The target is a DUF302 domain-containing protein from Rhodocyclales, possibly just one domain of it.

Target sequence: MQKKAAHRLRPLRRLATAALLAAFSAAAQAQIVEHLLEPTDLANARAALEDSIVAEGLMPASVSEFGDMLKRTAADLGHPADIYRDAVILTFCSAQVAGRMTSENPRHIALCPLSMALYNLPSEPQRVYLTYRLPATGTPGGAQAEALLGRIARRTAESLGLDGHRTIH

Starting binder, an 86-residue minibinder: RELELFREFMRSLPPEDRRTFERFLEKMERLEEEKGEVSEKDLYKIFRELYREAEDEKELETLNRIQSKFREFMRALRALEAAERR

The predicted pose of the binder on its target:
């Protein structure tokens, strides 16, 4: 009798263990949001994103030419030169969101300013990815930052005439 | 005023891109006749139609150039309107 009861409980514990591992893996993947912008090119997507940031009443974003940096440093540092066809990172600040987040916890300065990346792959020039991290603070300020990022992403896709299919990684 | 900006925009387009932009204008004019006015969202929809009608990658690249130039033109118009209010 005990062997049969223990045998039944072992399959249930294996199922519970698998469910916990799957849940943990899913939570880790929710740190990166990605919007697919297709068909467009990097130049149009960047211009649309820049316009969308300004449309929120924010200062123009600063731009990091990330793909060019990787190409320039590849030989010296030993990484591939052509991970991206093009890649840029746009950085911007909302005084309202930043003020809210840092008043909740001064350490939240590490999440300011906000940033969004655009890239395409060498084999798919017309397929642009808009990618950003969620400032997962568990606070109202973090939720406000997420809402702002979401509005900017949706406006960017809309101004390109695209639906901007969203994926969480 | 607006005509001068439009003529400068047209001069900035390579000849091969002008035909595609003329198709854009034709769609915009038809929509204006149907609705009485054309919104910014309507302009995005017209670009989507042109992308959908594109026959090959070369035409997609042309549409990308046209949309980029059109965005520059719209930025210039907004700047002119802002200066006139000052």
């Amino acid at each position: 009798m005990q062997k049969k009861a223990a045998h039944r409980l072992r399959p249930l514990r294996r199922l519970a263990t698998a469910a916990l591992l799957a849940a943990f893996s899913a939570a880790a993947q929710a740190q990166i949001v990605e919007h697919l912008l297709e068909p467009t090119d990097l130049a149009n997507a960047r211009a649309a994103l820049e316009d969308s940031i300004v449309a929120e009443g924010l200062m123009p974003a600063s731009v990091s030419e990330f793909g060019d940096m990787l190409k320039r440093t590849a030989a010296d540092l030993g990484h591939p030169a052509d991970i991206y066809r093009d890649a840029v990172i746009l950085t911007f600040c909302s005084a309202q969101v930043a003020g809210r987040m840092t008043s909740e916890n001064p350490r939240h300065i590490a999440l300011c300013p906000l940033s969004m990346a655009l890239y395409n792959l060498p084999s798919e020039p017309q397929r642009v990815y808009l990618t950003y991290r969620l400032p997962a603070t568990g606070t109202p300020g973090g939720a406000q930052a997420e809402a702002l990022l979401g509005r900017i992403a949706r406006r960017t896709a809309e101004s390109l005439g695209l639906d901007g299919h969203r994926t969480i990684h | 005023r607006e005509l001068e900006l439009f003529r400068e925009f047209m001069r900035s387009l390579p000849p091969e891109d002008r035909r595609t932009f003329e198709r854009f204008l034709e769609k915009m004019e038809r929509l204006e006749e149907e609705k009485g006015e054309v919104s910014e969202k309507d302009l995005y929809k017209i670009f989507r139609e042109l992308y959908r009608e594109a026959e090959d990658e070369k035409e997609l690249e042309t549409l990308n150039r046209i949309q980029s130039k059109f965005r520059e033109f719209m930025r210039a118009l907004r700047a002119l309107e802002a200066a006139e209010r000052r």

The site combines helical target residues (N44, A47, A48, E50, D51, E158 to L160) with loop residues (E38 to D41, Q126, G161, L162). Every structure and outcome here is computed, with no lab measurement. Each design makes swaps in the parent, the best binder so far. Residues are the binder's unless marked as the target's.

Q: How is L60K/R71Y expected to bind relative to the parent?

A: Likely worse, with no reliable pose. On helix 4, L60 grazed target Q126, while R71 formed a salt bridge with target D51. Tyrosine cannot supply that charge, though either swap could be responsible.

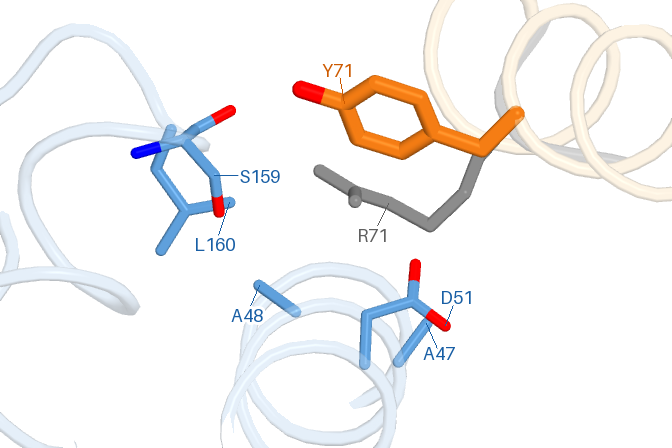
R71Y on the parent's pose near target A47, D51 and S159, with the old side chain gray, the new orange and target residues blue. Dashes in these pictures mark polar contacts in a single prediction; the text follows the consensus of the predictions, so the two can differ.

Q: Is predicted binding preserved in Y51S/Q67I?

A: No, it is reduced, and the pose is uncertain. Y51 on helix 3 rested against target P39, and Q67 on helix 4 brushed target N44. Serine offers less packing surface, and isoleucine gives up a hydrogen-bonding amide.

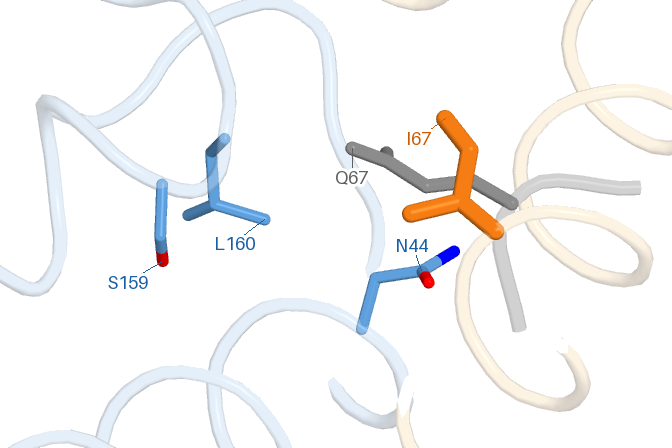
Q67I on the parent's pose near target N44, S159 and L160.

Q: Judge Y44W/R48H: does modelled binding drop?

A: No, it climbs, making this the parent. On helix 3, position 44 shifts from target E158 and S159 to L160 and G161. Position 48 trades a hydrogen bond to target G161 for packing on target P39, still touching target L162. Rings may suit these largely nonpolar surfaces.

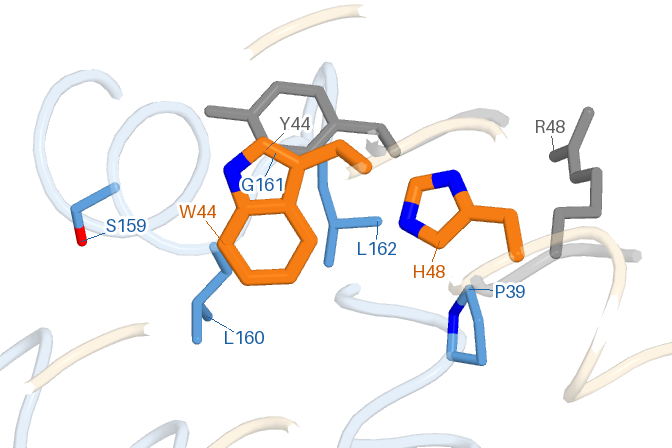
R48H and Y44W near target P39, L160, G161 and L162, with the old binder laid onto the new pose.

Q: Does H48Y/E57W reduce predicted affinity?

A: Yes, sharply, leaving no dependable pose. Tyrosine may be too large a ring for H48's place against target P39 and L162, and tryptophan cannot keep E57's salt bridge from helix 4 to target R85.

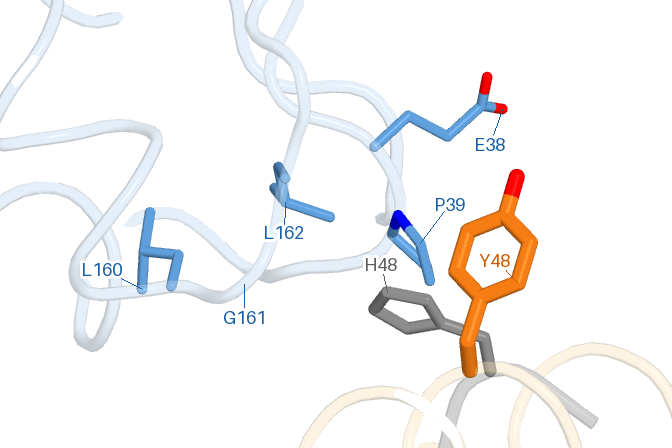
H48Y near target P39, G161 and L162.

Q: What is the expected outcome of N64K/Q67D/S68D?

A: Likely far worse, with no settled pose. These helix 4 residues all contacted target N44, with N64 also touching target D41 and Q67 hydrogen-bonding to target T40. Three new charges may be costly to bury there.

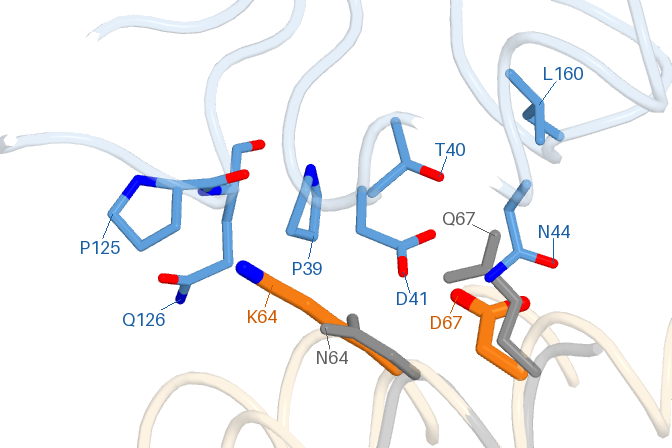
Q67D and N64K on the parent's pose near target T40, D41 and N44.

Q: Does S68V/R71E preserve computed binding?

A: No, it falls steeply, and the pose is unresolved. Glutamate puts a negative charge where R71 paired with target D51, probably causing repulsion. Branched valine may also crowd S68's backbone hydrogen bond with target N44.

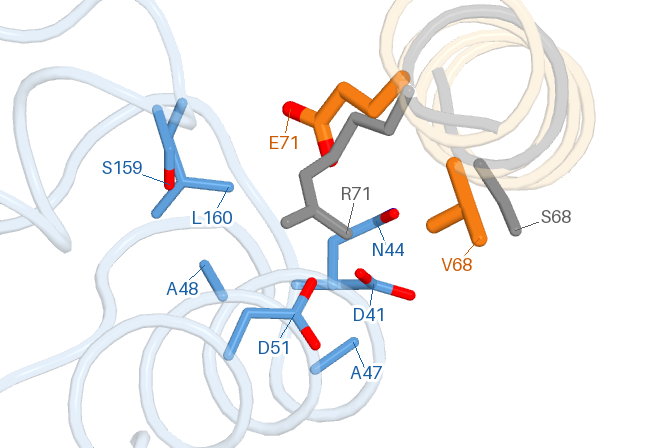
R71E and S68V on the parent's pose near target N44, A47 and D51.

Q: Judge L60F/N64L: does predicted binding drop?

A: No, it rises, and this becomes the parent. F60 keeps target Q126 and reaches P39. L64 adds target T40 while retaining the packing on target D41 and backbone hydrogen bond with target N44. Both plausibly cover the loop better. K41 also gains a salt bridge to target E158, while E57 loses its own.

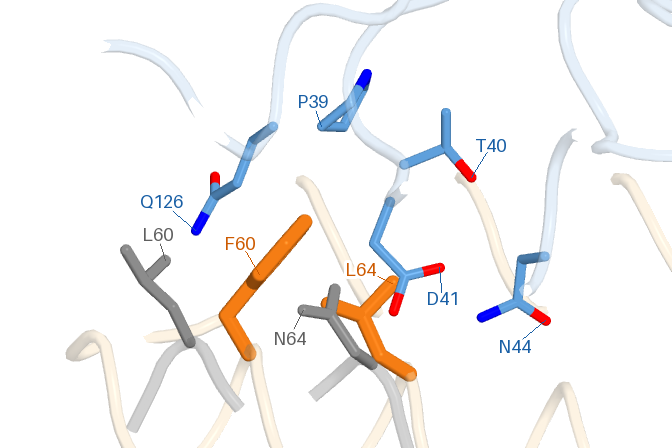
N64L and L60F near target P39, T40, D41 and Q126.

Q: Does L64N/Q67I/S68A lower modelled affinity?

A: Yes, it seems to. N64 gains a hydrogen bond to target D41 but leaves T40. I67 and A68 only skim target N44, and F60 loses target P39. The new bond apparently cannot offset the lost contacts.

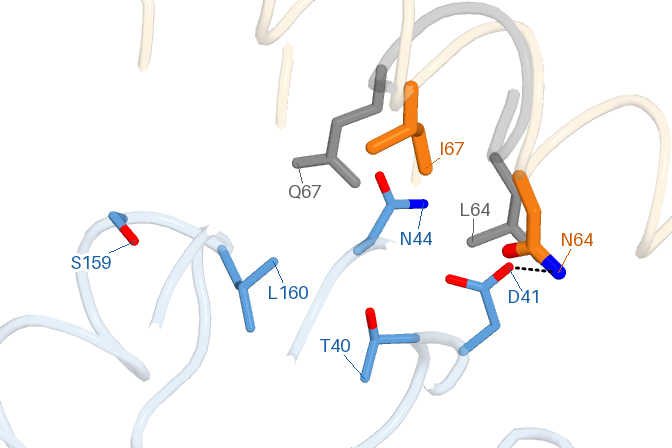
L64N and Q67I near target T40, D41 and N44.

Q: How should R52L/Q67I compare with the parent?

A: Binding is predicted to be much weaker, without a credible pose. R52 on helix 3 had no lasting target contact, whereas Q67 lay against target N44. That casts suspicion on isoleucine without isolating it.

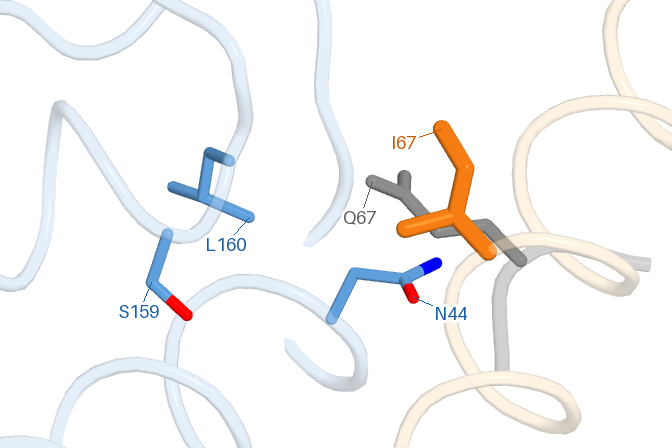
Q67I on the parent's pose near target N44, S159 and L160.

Q: Is expected binding preserved in L64N/Q67I?

A: No, it is reduced. Position 64 again loses target T40, I67 hardly reaches target N44, and F60 leaves target P39. S68 stays this time, so S68A is not needed for a decline.

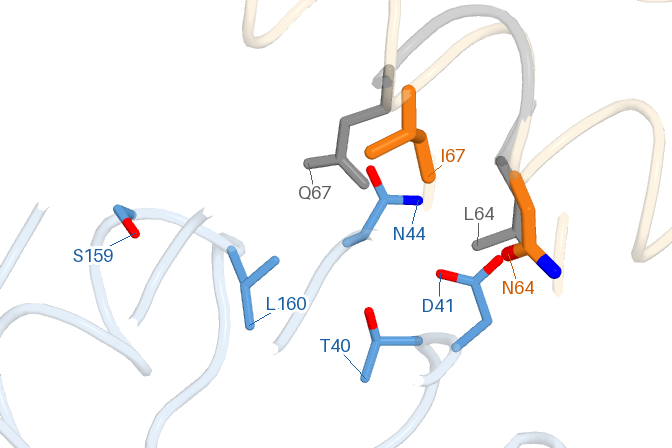
L64N and Q67I near target T40, D41 and N44.

Q: Judge E32R/Y51L: does computed binding drop?

A: Yes, heavily, and no trustworthy pose emerges. Leucine removes the ring that lay on target P39. E32 on helix 2 had no regular target contact, so any effect of reversing its charge may be indirect.

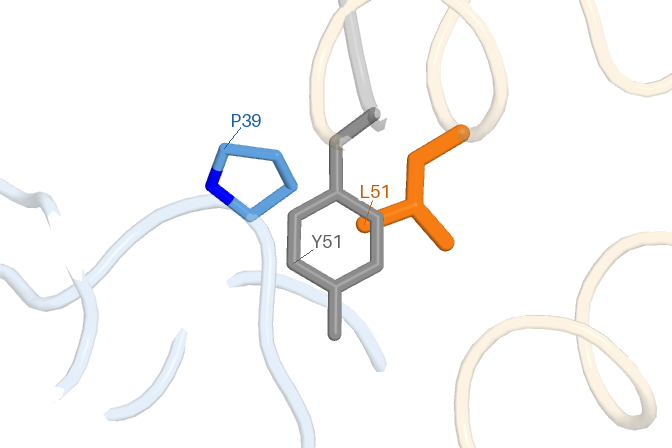
Y51L near target P39.

Q: Does S39T/Q67I reduce predicted affinity?

A: Yes, greatly, with the pose in doubt. S39 sits in a binder loop without steady target contact, while Q67 touched target N44. Every design carrying Q67I has lost ground, though always alongside other swaps.

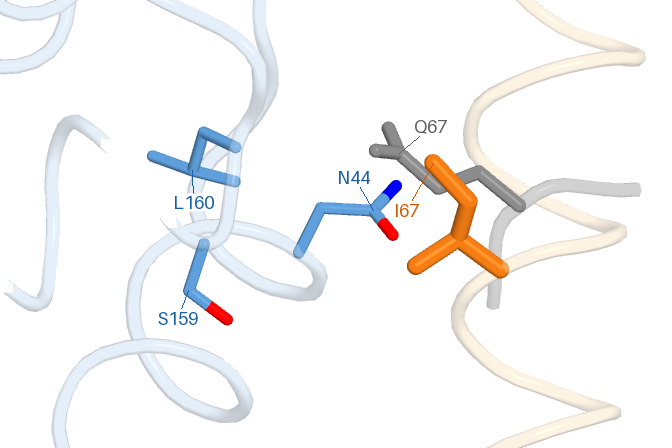
Q67I on the parent's pose near target N44, S159 and L160.

Q: What binding outcome is expected for Y51L/T62I?

A: Likely improved, and it becomes the parent. L51 only grazes target P39, but R52 now packs there. Position 62 on helix 4 makes no steady target contact either way, so the contacts hardly explain the gain. Y51L's effect evidently depends on its partner swap.

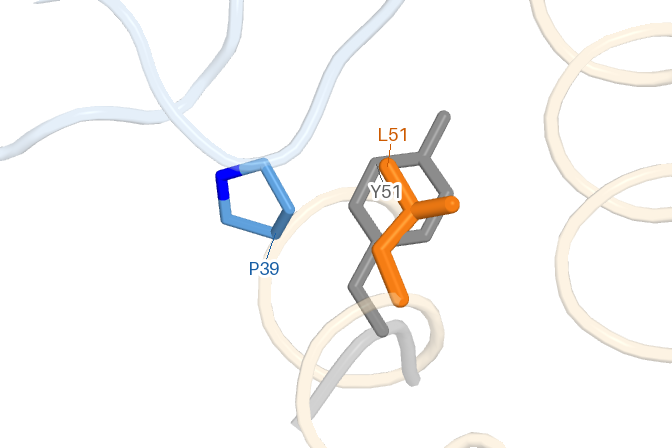
Y51L near target P39.

Q: Does modelled binding survive L51F/Q67R?

A: It is greatly reduced, with no firm pose. Phenylalanine restores a ring near target P39, where earlier parents tolerated tyrosine. Long, charged arginine may fit poorly in Q67's place against target N44, but the swaps cannot be separated.

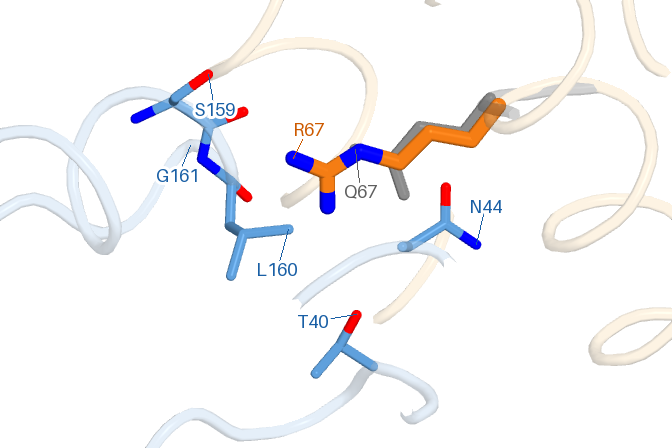
Q67R on the parent's pose near target T40, N44 and L160.

Q: Judge M28E/E29R/R52L: does predicted binding drop?

A: No, it climbs, giving a new parent. L52 packs on target P39 as arginine did, and a nonpolar side chain plausibly suits proline. Positions 28 and 29 on helix 2 make no steady target contact, so the source of the gain is unclear. R52L's earlier loss came with Q67I.

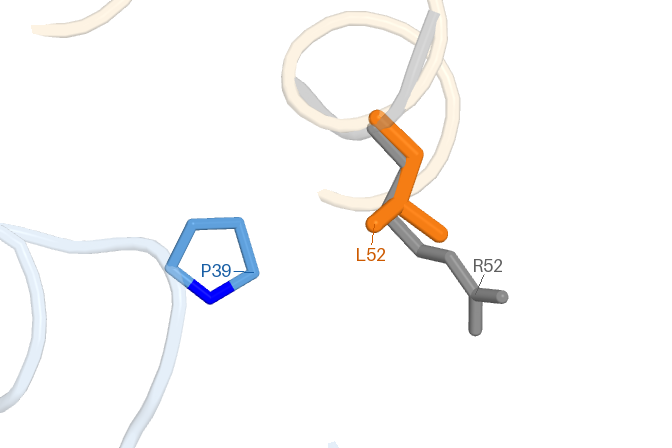
R52L near target P39.

Q: Does L64N/Q67K reduce computed affinity?

A: Yes, it seems to decrease. N64 adds a hydrogen bond to target N44 but loses T40, while K67 bonds to the backbone of target L160. Again, extra hydrogen bonds apparently fail to compensate, perhaps for leucine's lost packing.

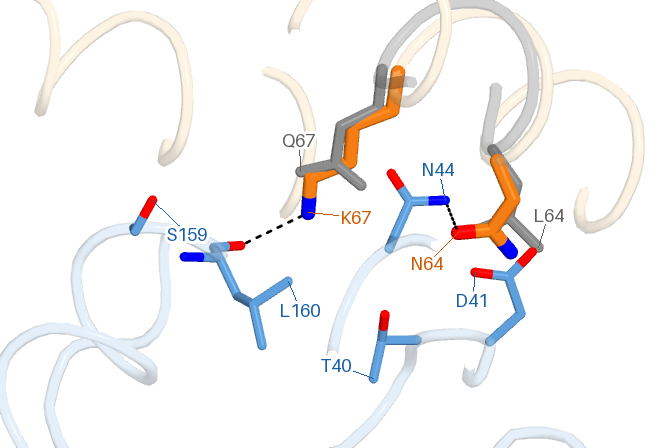
L64N and Q67K near target T40, D41, N44 and L160.

Q: How is L51V/R75Q/R78N expected to fare?

A: Likely far worse, with no convincing pose. On helix 4, R75 formed salt bridges with target E50 and D51, and R78 with target D51. Neutral amides cannot replace those charges, while valine shortens a residue that only brushed target P39.

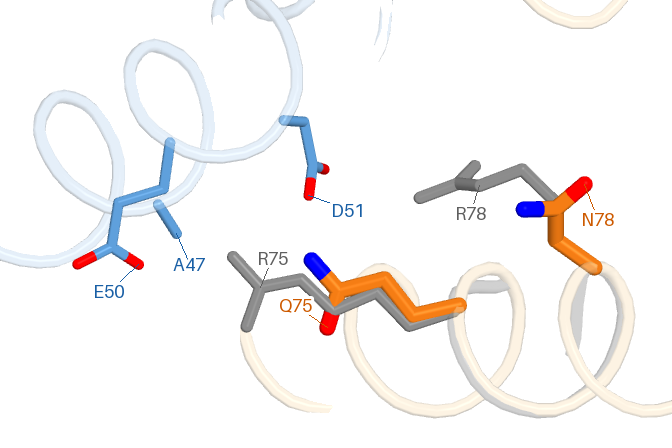
R75Q and R78N on the parent's pose near target A47, E50 and D51.

The best design overall carries M28E/E29R/Y44W/R48H/Y51L/R52L/L60F/T62I/N64L. It has a confidently modelled interface and is predicted to bind far better than the start.

Final binder: RELELFREFMRSLPPEDRRTFERFLEKERRLEEEKGEVSEKDLWKIFHELLLEAEDEKEFEILLRIQSKFREFMRALRALEAAERR

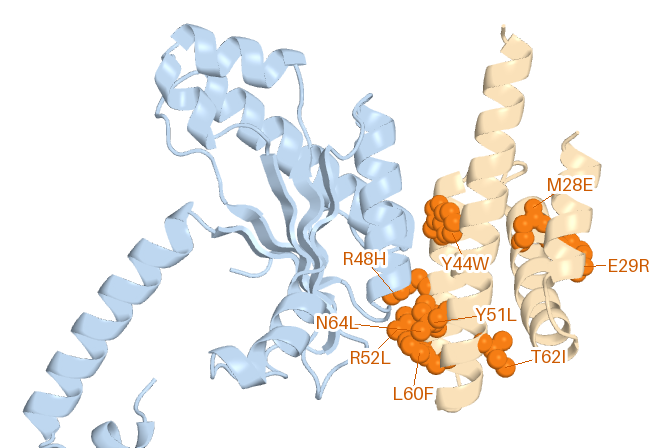
The whole final complex, with the target pale blue, the binder pale orange and side chains that differ from the start as orange spheres.

The predictions favor ring-shaped and nonpolar side chains over the target's loops: H48, L52 and F60 around target P39, L64 on target T40 and D41, and W44 nearby on target S159. They favor neutral, polar Q67 and small S68 beside target N44, and positively charged R71, R75 and R78 facing the target's acidic E50 and D51. Since swaps always came in groups, individual preferences remain inferences. The predictions argue against removing those arginines, returning position 64 to asparagine, enlarging H48 to tyrosine, or putting isoleucine or a charged residue at 67.